A threonine on a helix of the target, aminoacrylate peracid reductase RutC, sits where two loops of a nanobody binder meet. Every structure and every change in binding described here is computed, not measured.

The target sequence: MSVTRIDPEHRMSEAVIHNDTVYYTSVPENLDEDAEAQTANALAVIDKLLTRVGSDKSRILDATIFLVDKADFAAMNRAWDAWVSPGNAPVRCTVQASLMNPKYRVEIKIIAALNPA

The starting binder: QVQLQESGGGLVQAGGSLRLSCTTSGFTFSDSRMSWFRQAPGEEREFVGEIIVFIDRTRYADSVKGRFTISRDNAKNTFYLQMNSLKTEDTAVYYCARLQYGARSSDLSGYDPWGQGTQVTVSS

Modelled complex:
Amino acid sequence: MSVTRIDPEHRMSEAVIHNDTVYYTSVPENLDEDAEAQTANALAVIDKLLTRVGSDKSRILDATIFLVDKADFAAMNRAWDAWVSPGNAPVRCTVQASLMNPKYRVEIKIIAALNPA
Amino acid sequence: QVQLQESGGGLVQAGGSLRLSCTTSGFTFSDSRMSWFRQAPGEEREFVGEIIVFIDRTRYADSVKGRFTISRDNAKNTFYLQMNSLKTEDTAVYYCARLQYGARSSDLSGYDPWGQGTQVTVSS
């Protein structure tokens, strides 16, 4: 299987596809909003990317959530629980971490299977 | 406002060809996942084929594979269904539809909007 690089630039690609598997990291676009709103936005960004490459959130295998403030854990989960595909939750971990843009309250890395051909 | 408009339907003899067009507006076509469906009288809407515009990947129902081809023109925000070797069982109203972000392609309720439809009639 070839490697497909989506919107590659000097330092990184927007997404990478290999072996019917997509690799993607989502960041929020609504940087002045709280953790719940930023999480909902980052998840909507994931939905858009997955649709664009022939996948959907029921096909997510693994999600890593980087959360700046551990006090936001419940707020992040409210957005996640409203969004996650029933019966199709991925493997998930949540890690407290400082992020390189000081306005990010959350960043989400996913690995997903493509829809069958 | 998001809109889809089909054109190119009509009457054609079996063995003939038609090309349908779906012109889109109100969204970023190059990021979209678009499908053709068809519906014969008294039947459910049936998947015909799709294009994932961003990666230029197509998929077809088994009943039309090798006879139908989907293409697009990003500059015109338009995608097409080229129908060759038409059969009488291809007679139906043909619809284009956009898959909503986050929806599953197997779920008809995940498509919004739908076009109004264009009639294709294949006579023997």

Numbering runs sequentially along each chain, without an antibody scheme. That threonine is T51, and the loops are CDR1 and CDR3. The binder's CDR2 lies against the end of the same helix and reaches target I6 on a strand. Each trial makes one change to the baseline, the best design so far.

Problem. Binder Y101, in CDR3, rests against D47, K48 and T51 of the target helix. If you try Y101F, what outcome do you anticipate?

Solution. A large predicted decline. The model no longer places the binder with confidence. Only a hydroxyl is removed, so that group seems to matter, although no hydrogen bond is seen that explains why.

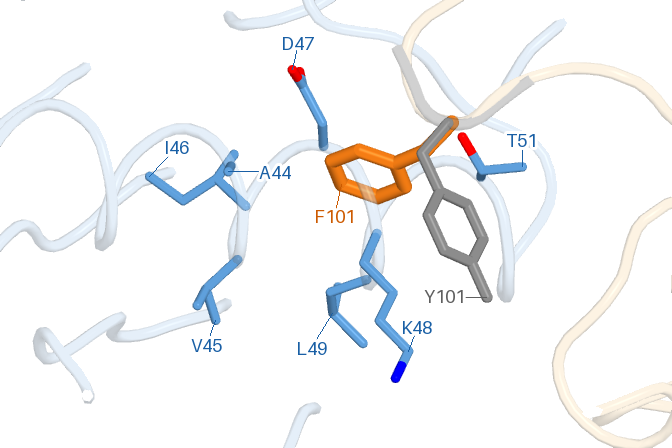
Y101F is laid onto the baseline pose near target D47, K48 and T51, with the old side chain gray, the new one orange and target residues blue. Only one of the repeated predictions is pictured each time, with dashes for its possible hydrogen bonds; the description keeps to bonds found in a majority of the models.

Problem. Binder R104, in CDR3, lies against target S58. How does R104Y change binding?

Solution. It boosts predicted binding and joins the baseline. The tyrosine meets target D56 and K57 and hydrogen-bonds to S85, while binder Y101 loses target D47. The ring probably offers a broader, firmer surface than flexible arginine.

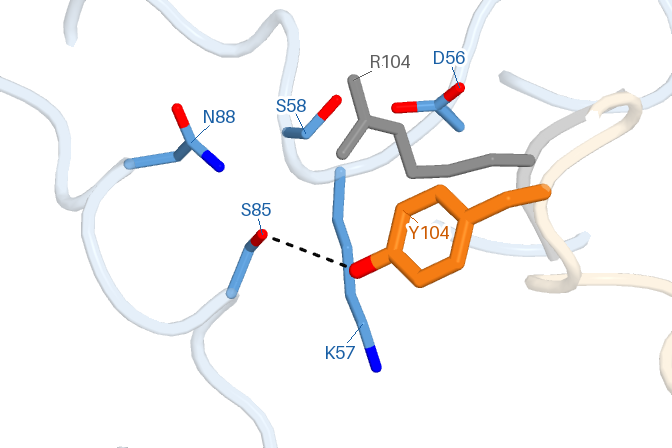
R104Y is shown with target D56, K57, S58 and S85.

Problem. Binder R57, in CDR2, only grazes target L114. Does R57L improve binding, or is it a liability?

Solution. It is a predicted liability, so R57 stays. Leucine finds no lasting contact, though binder R59 gains a hydrogen bond to the backbone of target P116. Arginine's reach or charge may suit this edge better.

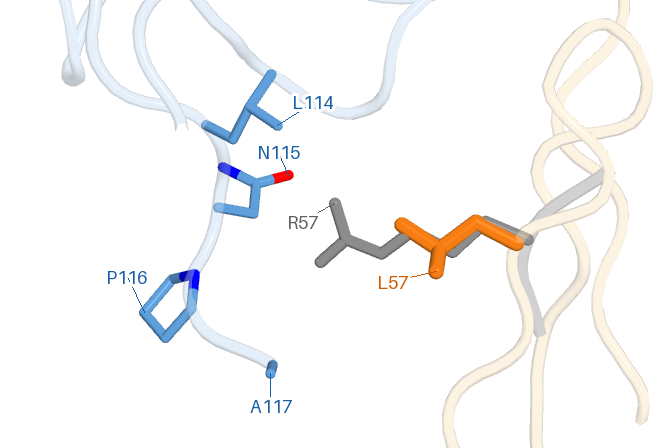
R57L is shown with target L114 through A117.

Problem. Binder Q100, in CDR3, makes marginal contact with target T51. Is Q100R better than, worse than or the same as the baseline?

Solution. Better, by prediction, and the change is kept. Arginine also only brushes T51, so the contacts do not explain the gain.

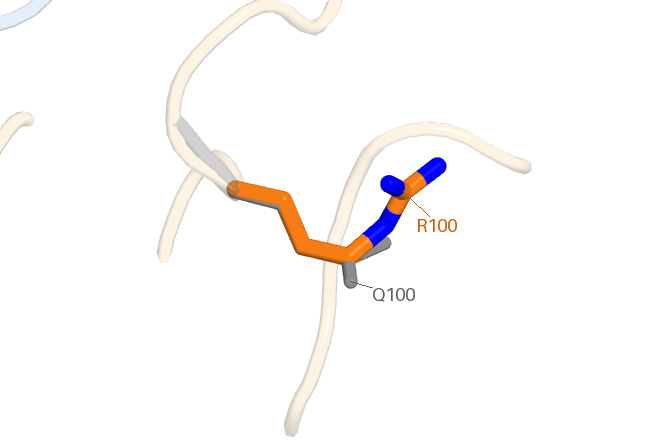
Q100R is shown with no target residue close enough to draw.

Problem. Binder Y104 lies against target D56 and K57 and hydrogen-bonds to S85. Does Y104N make a better or a worse binder?

Solution. A worse one in the model, so Y104 remains. Asparagine holds no steady contact. Although it can form hydrogen bonds, it is probably too short to reach the ring's partners.

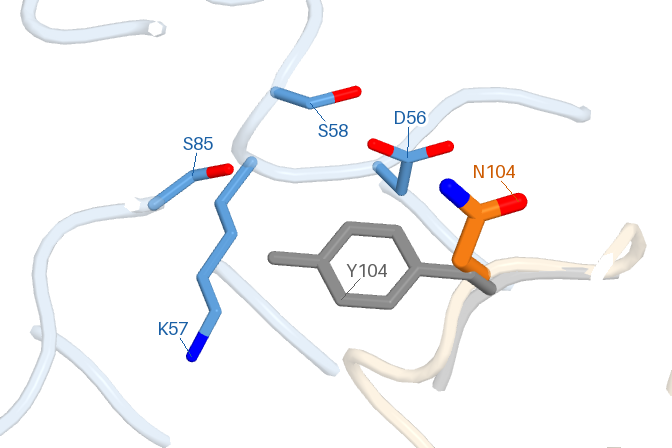
Y104N is shown with target D56, K57 and S85.

Problem. Binder L99, in CDR3, lightly touches target T51. Does binding survive L99I intact?

Solution. No, predicted binding weakens, and L99 is retained. Isoleucine still grazes T51, but other contacts shift. Binder R33 trades its hydrogen bond to target N115 for one to the S55 backbone, binder I55 gains target I17, and binder D31 stops packing against target R52. Branching nearer the backbone may nudge the surrounding loops.

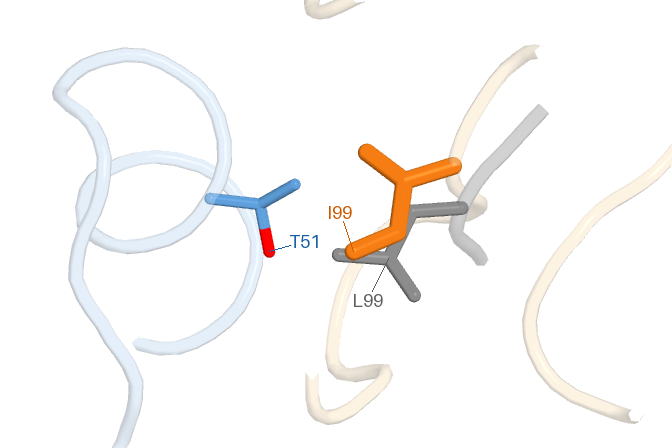
L99I is shown with target T51.

Problem. Binder Y101 now rests on target K48 and T51. What do you anticipate from Y101P?

Solution. A steep predicted decline, and the baseline stands. Proline keeps only K48, and binder R33 also loses its packing against T51. Removing the ring and constraining the backbone may both contribute.

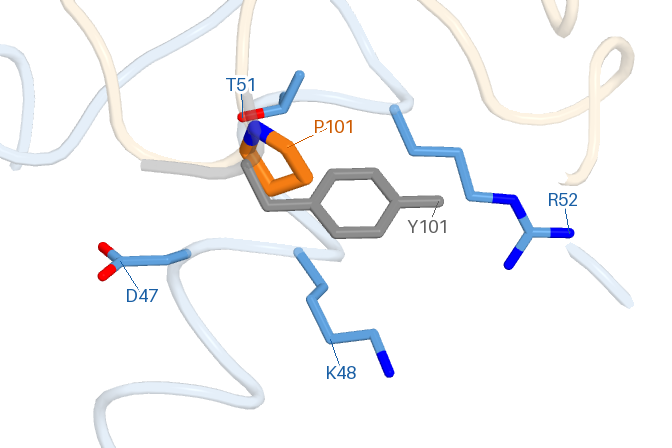
Y101P is shown with target D47, K48, T51 and R52.

Problem. Binder G102, in CDR3, hydrogen-bonds through its backbone to target T51. What does G102H do to binding?

Solution. It severely erodes predicted binding and is dropped. No reliable bound arrangement emerges. A backbone this close to the helix may leave no room for a side chain.

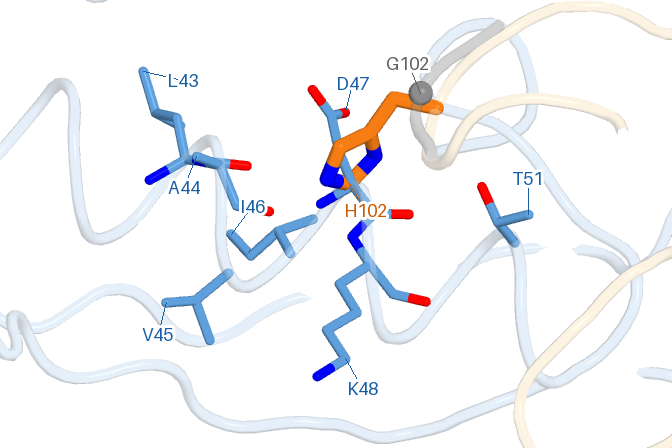
G102H is laid onto the baseline pose near target D47, K48 and T51.

Problem. Binder L99 has only its light contact with target T51. Is L99V an improvement or a liability?

Solution. A serious predicted liability, so leucine stays. The binder's placement becomes uncertain. The faint contact cannot explain this, but the shorter valine may support CDR3 poorly.

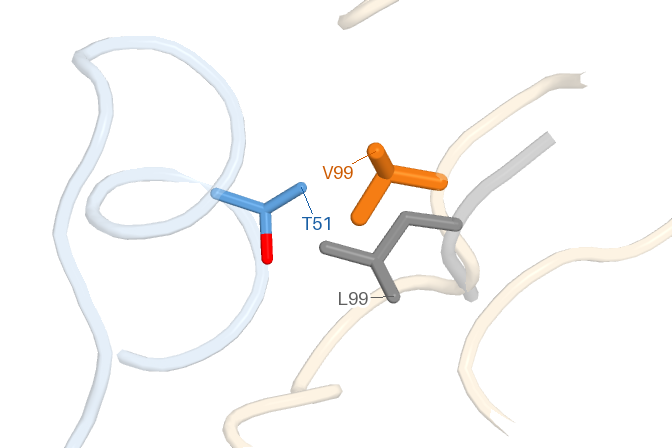
L99V is shown with target T51.

Problem. Binder Y101 leans on target K48 and T51. Is Y101R better than, worse than or the same as the baseline?

Solution. Far worse, by prediction, and it is set aside. The model finds no convincing complex. Arginine lacks the aromatic ring, and its positive charge may be unwelcome beside K48.

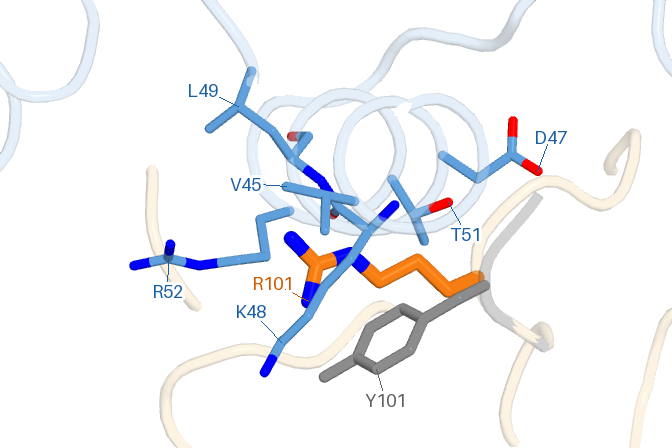
Y101R is laid onto the baseline pose near target D47, K48, T51 and R52.

Problem. Binder L99 sits just within reach of target T51. Would you expect L99Q to make a better or a worse binder?

Solution. A much worse one in the model, leaving the baseline unchanged. There is no dependable pose. Since polar glutamine, isoleucine and valine all fall short, this position probably needs both leucine's nonpolar character and its shape.

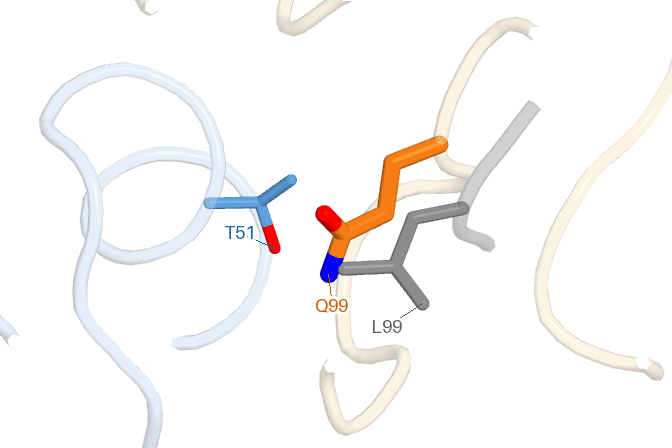
L99Q is shown with target T51.

Problem. Binder A103, in CDR3, skims target D56. Does binding come through A103H intact?

Solution. No, it is predicted to weaken, and A103 stays. Histidine brushes target T51 instead. The larger side chain may crowd the loop without earning a firm contact.

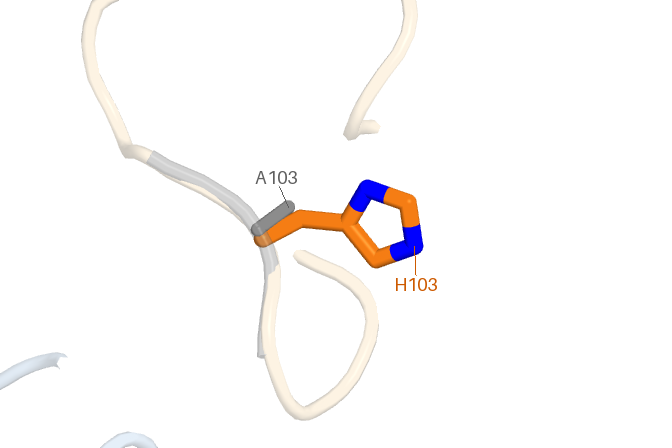
A103H is shown with no target residue close enough to draw.

Problem. The ring of binder Y101 lies across target K48 and T51. If you try Y101L, what do you expect?

Solution. A large predicted decline, so tyrosine remains. Leucine keeps both contacts, while binder Y104 loses target K57. Touching the same residues is apparently not enough, and tyrosine's flat shape and polar tip may be needed together.

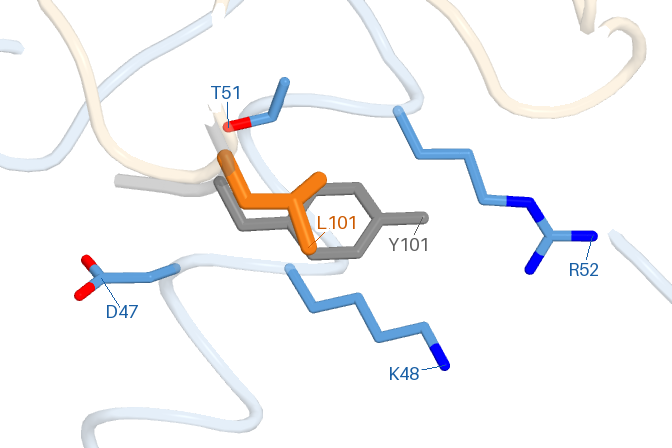
Y101L is shown with target D47, K48, T51 and R52.

Problem. Binder R33, in CDR1, lies along target T51 and G54 and hydrogen-bonds to N115. How does R33N change binding?

Solution. It sharply erodes predicted binding and is discarded. The binder can no longer be placed reliably. Asparagine is probably too short to bridge the helix and the loop carrying N115, and it also gives up the charge.

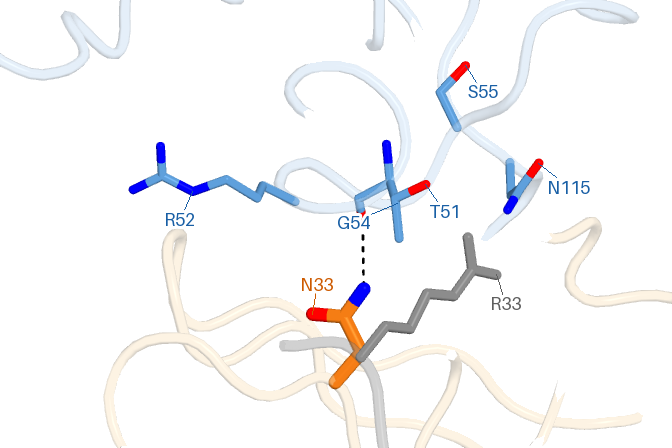
R33N is shown with target T51, G54, S55 and N115.

Problem. Binder F54, in CDR2, sits against target I6 and R52. Does F54L help binding, or is it a liability?

Solution. It improves predicted binding and enters the baseline. Leucine keeps both partners. Binder R33 gains a hydrogen bond to the target S55 backbone, binder I55 moves from target V53 to I17, and binder R57 settles against target L114. Binder Y104 loses its hydrogen bond to target S85. A smaller nonpolar side chain may let the neighbouring residues seat more closely.

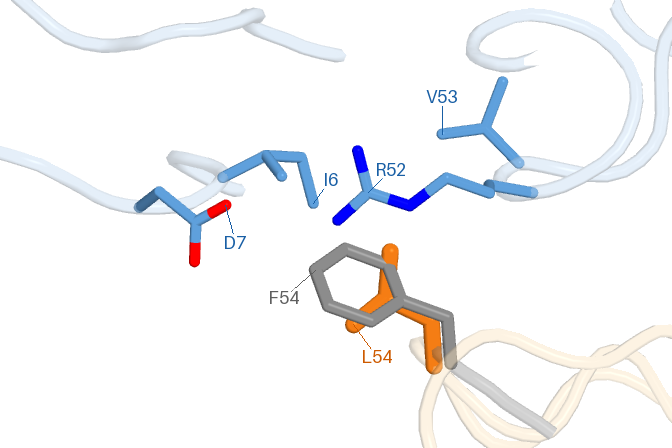
F54L is shown with target I6, R52 and V53.

Problem. Binder Y104 still rests on target D56 and K57. Is Y104A better than, worse than or the same as the baseline?

Solution. Worse, by prediction, so Y104 is kept. Alanine makes no lasting contact. Because the bond to target S85 is already absent, the ring's packing appears valuable in itself.

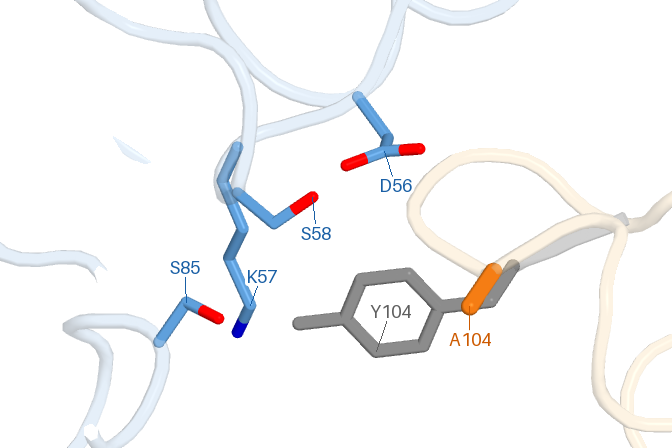
Y104A is shown with target D56, K57, S58 and S85.

Problem. Binder L54 contacts target I6 and R52. Does L54D give a better or a worse binder?

Solution. A worse one in the model, and L54 stays. Aspartate forms a salt bridge with R52 but gives up I6, and binder I55 loses target I17. The charge pair apparently does not repay the lost nonpolar packing.

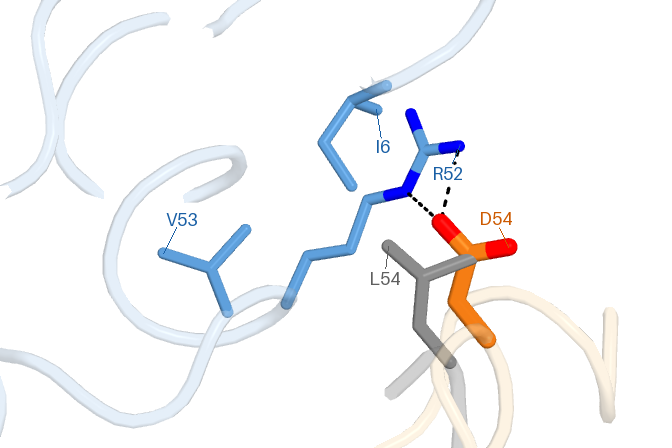
L54D is shown with target I6, R52 and V53.

Problem. The backbone of binder G102 hydrogen-bonds to target T51. Does binding survive G102N intact?

Solution. No, predicted binding weakens greatly, and glycine stays. The model settles on no trustworthy pose. As with histidine, the likely cause is a lack of space or a backbone shape that favors glycine.

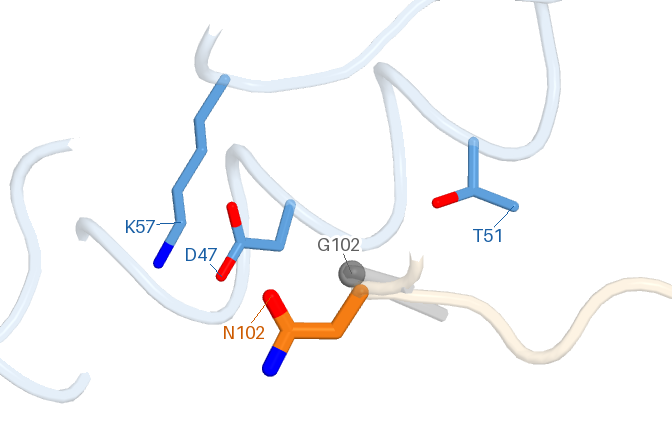
G102N is shown with target D47, T51 and K57.

The best design overall carries F54L, Q100R and R104Y. It is predicted to bind far better than the starting binder, with moderate confidence in the modelled interface.

Its sequence: QVQLQESGGGLVQAGGSLRLSCTTSGFTFSDSRMSWFRQAPGEEREFVGEIIVLIDRTRYADSVKGRFTISRDNAKNTFYLQMNSLKTEDTAVYYCARLRYGAYSSDLSGYDPWGQGTQVTVSS

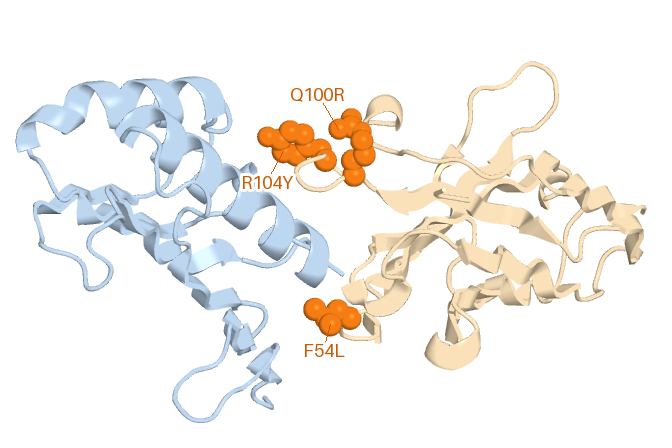
The whole final complex shows the target in pale blue and the binder in pale orange, with the side chains changed by F54L, Q100R and R104Y as orange spheres.

The predictions favor a binder that fits closely around target T51. On the binder, that means tyrosine at 101 against target K48 and T51, glycine at 102 for the backbone hydrogen bond, and leucine at 99, which packs against T51 in the final model. A long arginine at 33 links the same helix to target S55 and N115.

Around this core, the predictions favor an aromatic ring at binder 104 against target D56 and K57, and leucine over phenylalanine at 54 against target I6 and R52. Arginine is preferred at 100, for reasons the contacts leave open, and at 57, where it ends up forming a salt bridge with target D20 and a hydrogen bond to the N115 backbone. Binder D31, I52, I55 and R59 also touch the target, but their preferences are untested.

The changes to avoid, by these predictions, are added bulk at binder 102 or 103, shorter side chains at 33, 57 or 104, and a salt bridge at 54 bought at the cost of packing. At 99 and 101, even close chemical relatives of leucine and tyrosine are expected to weaken binding.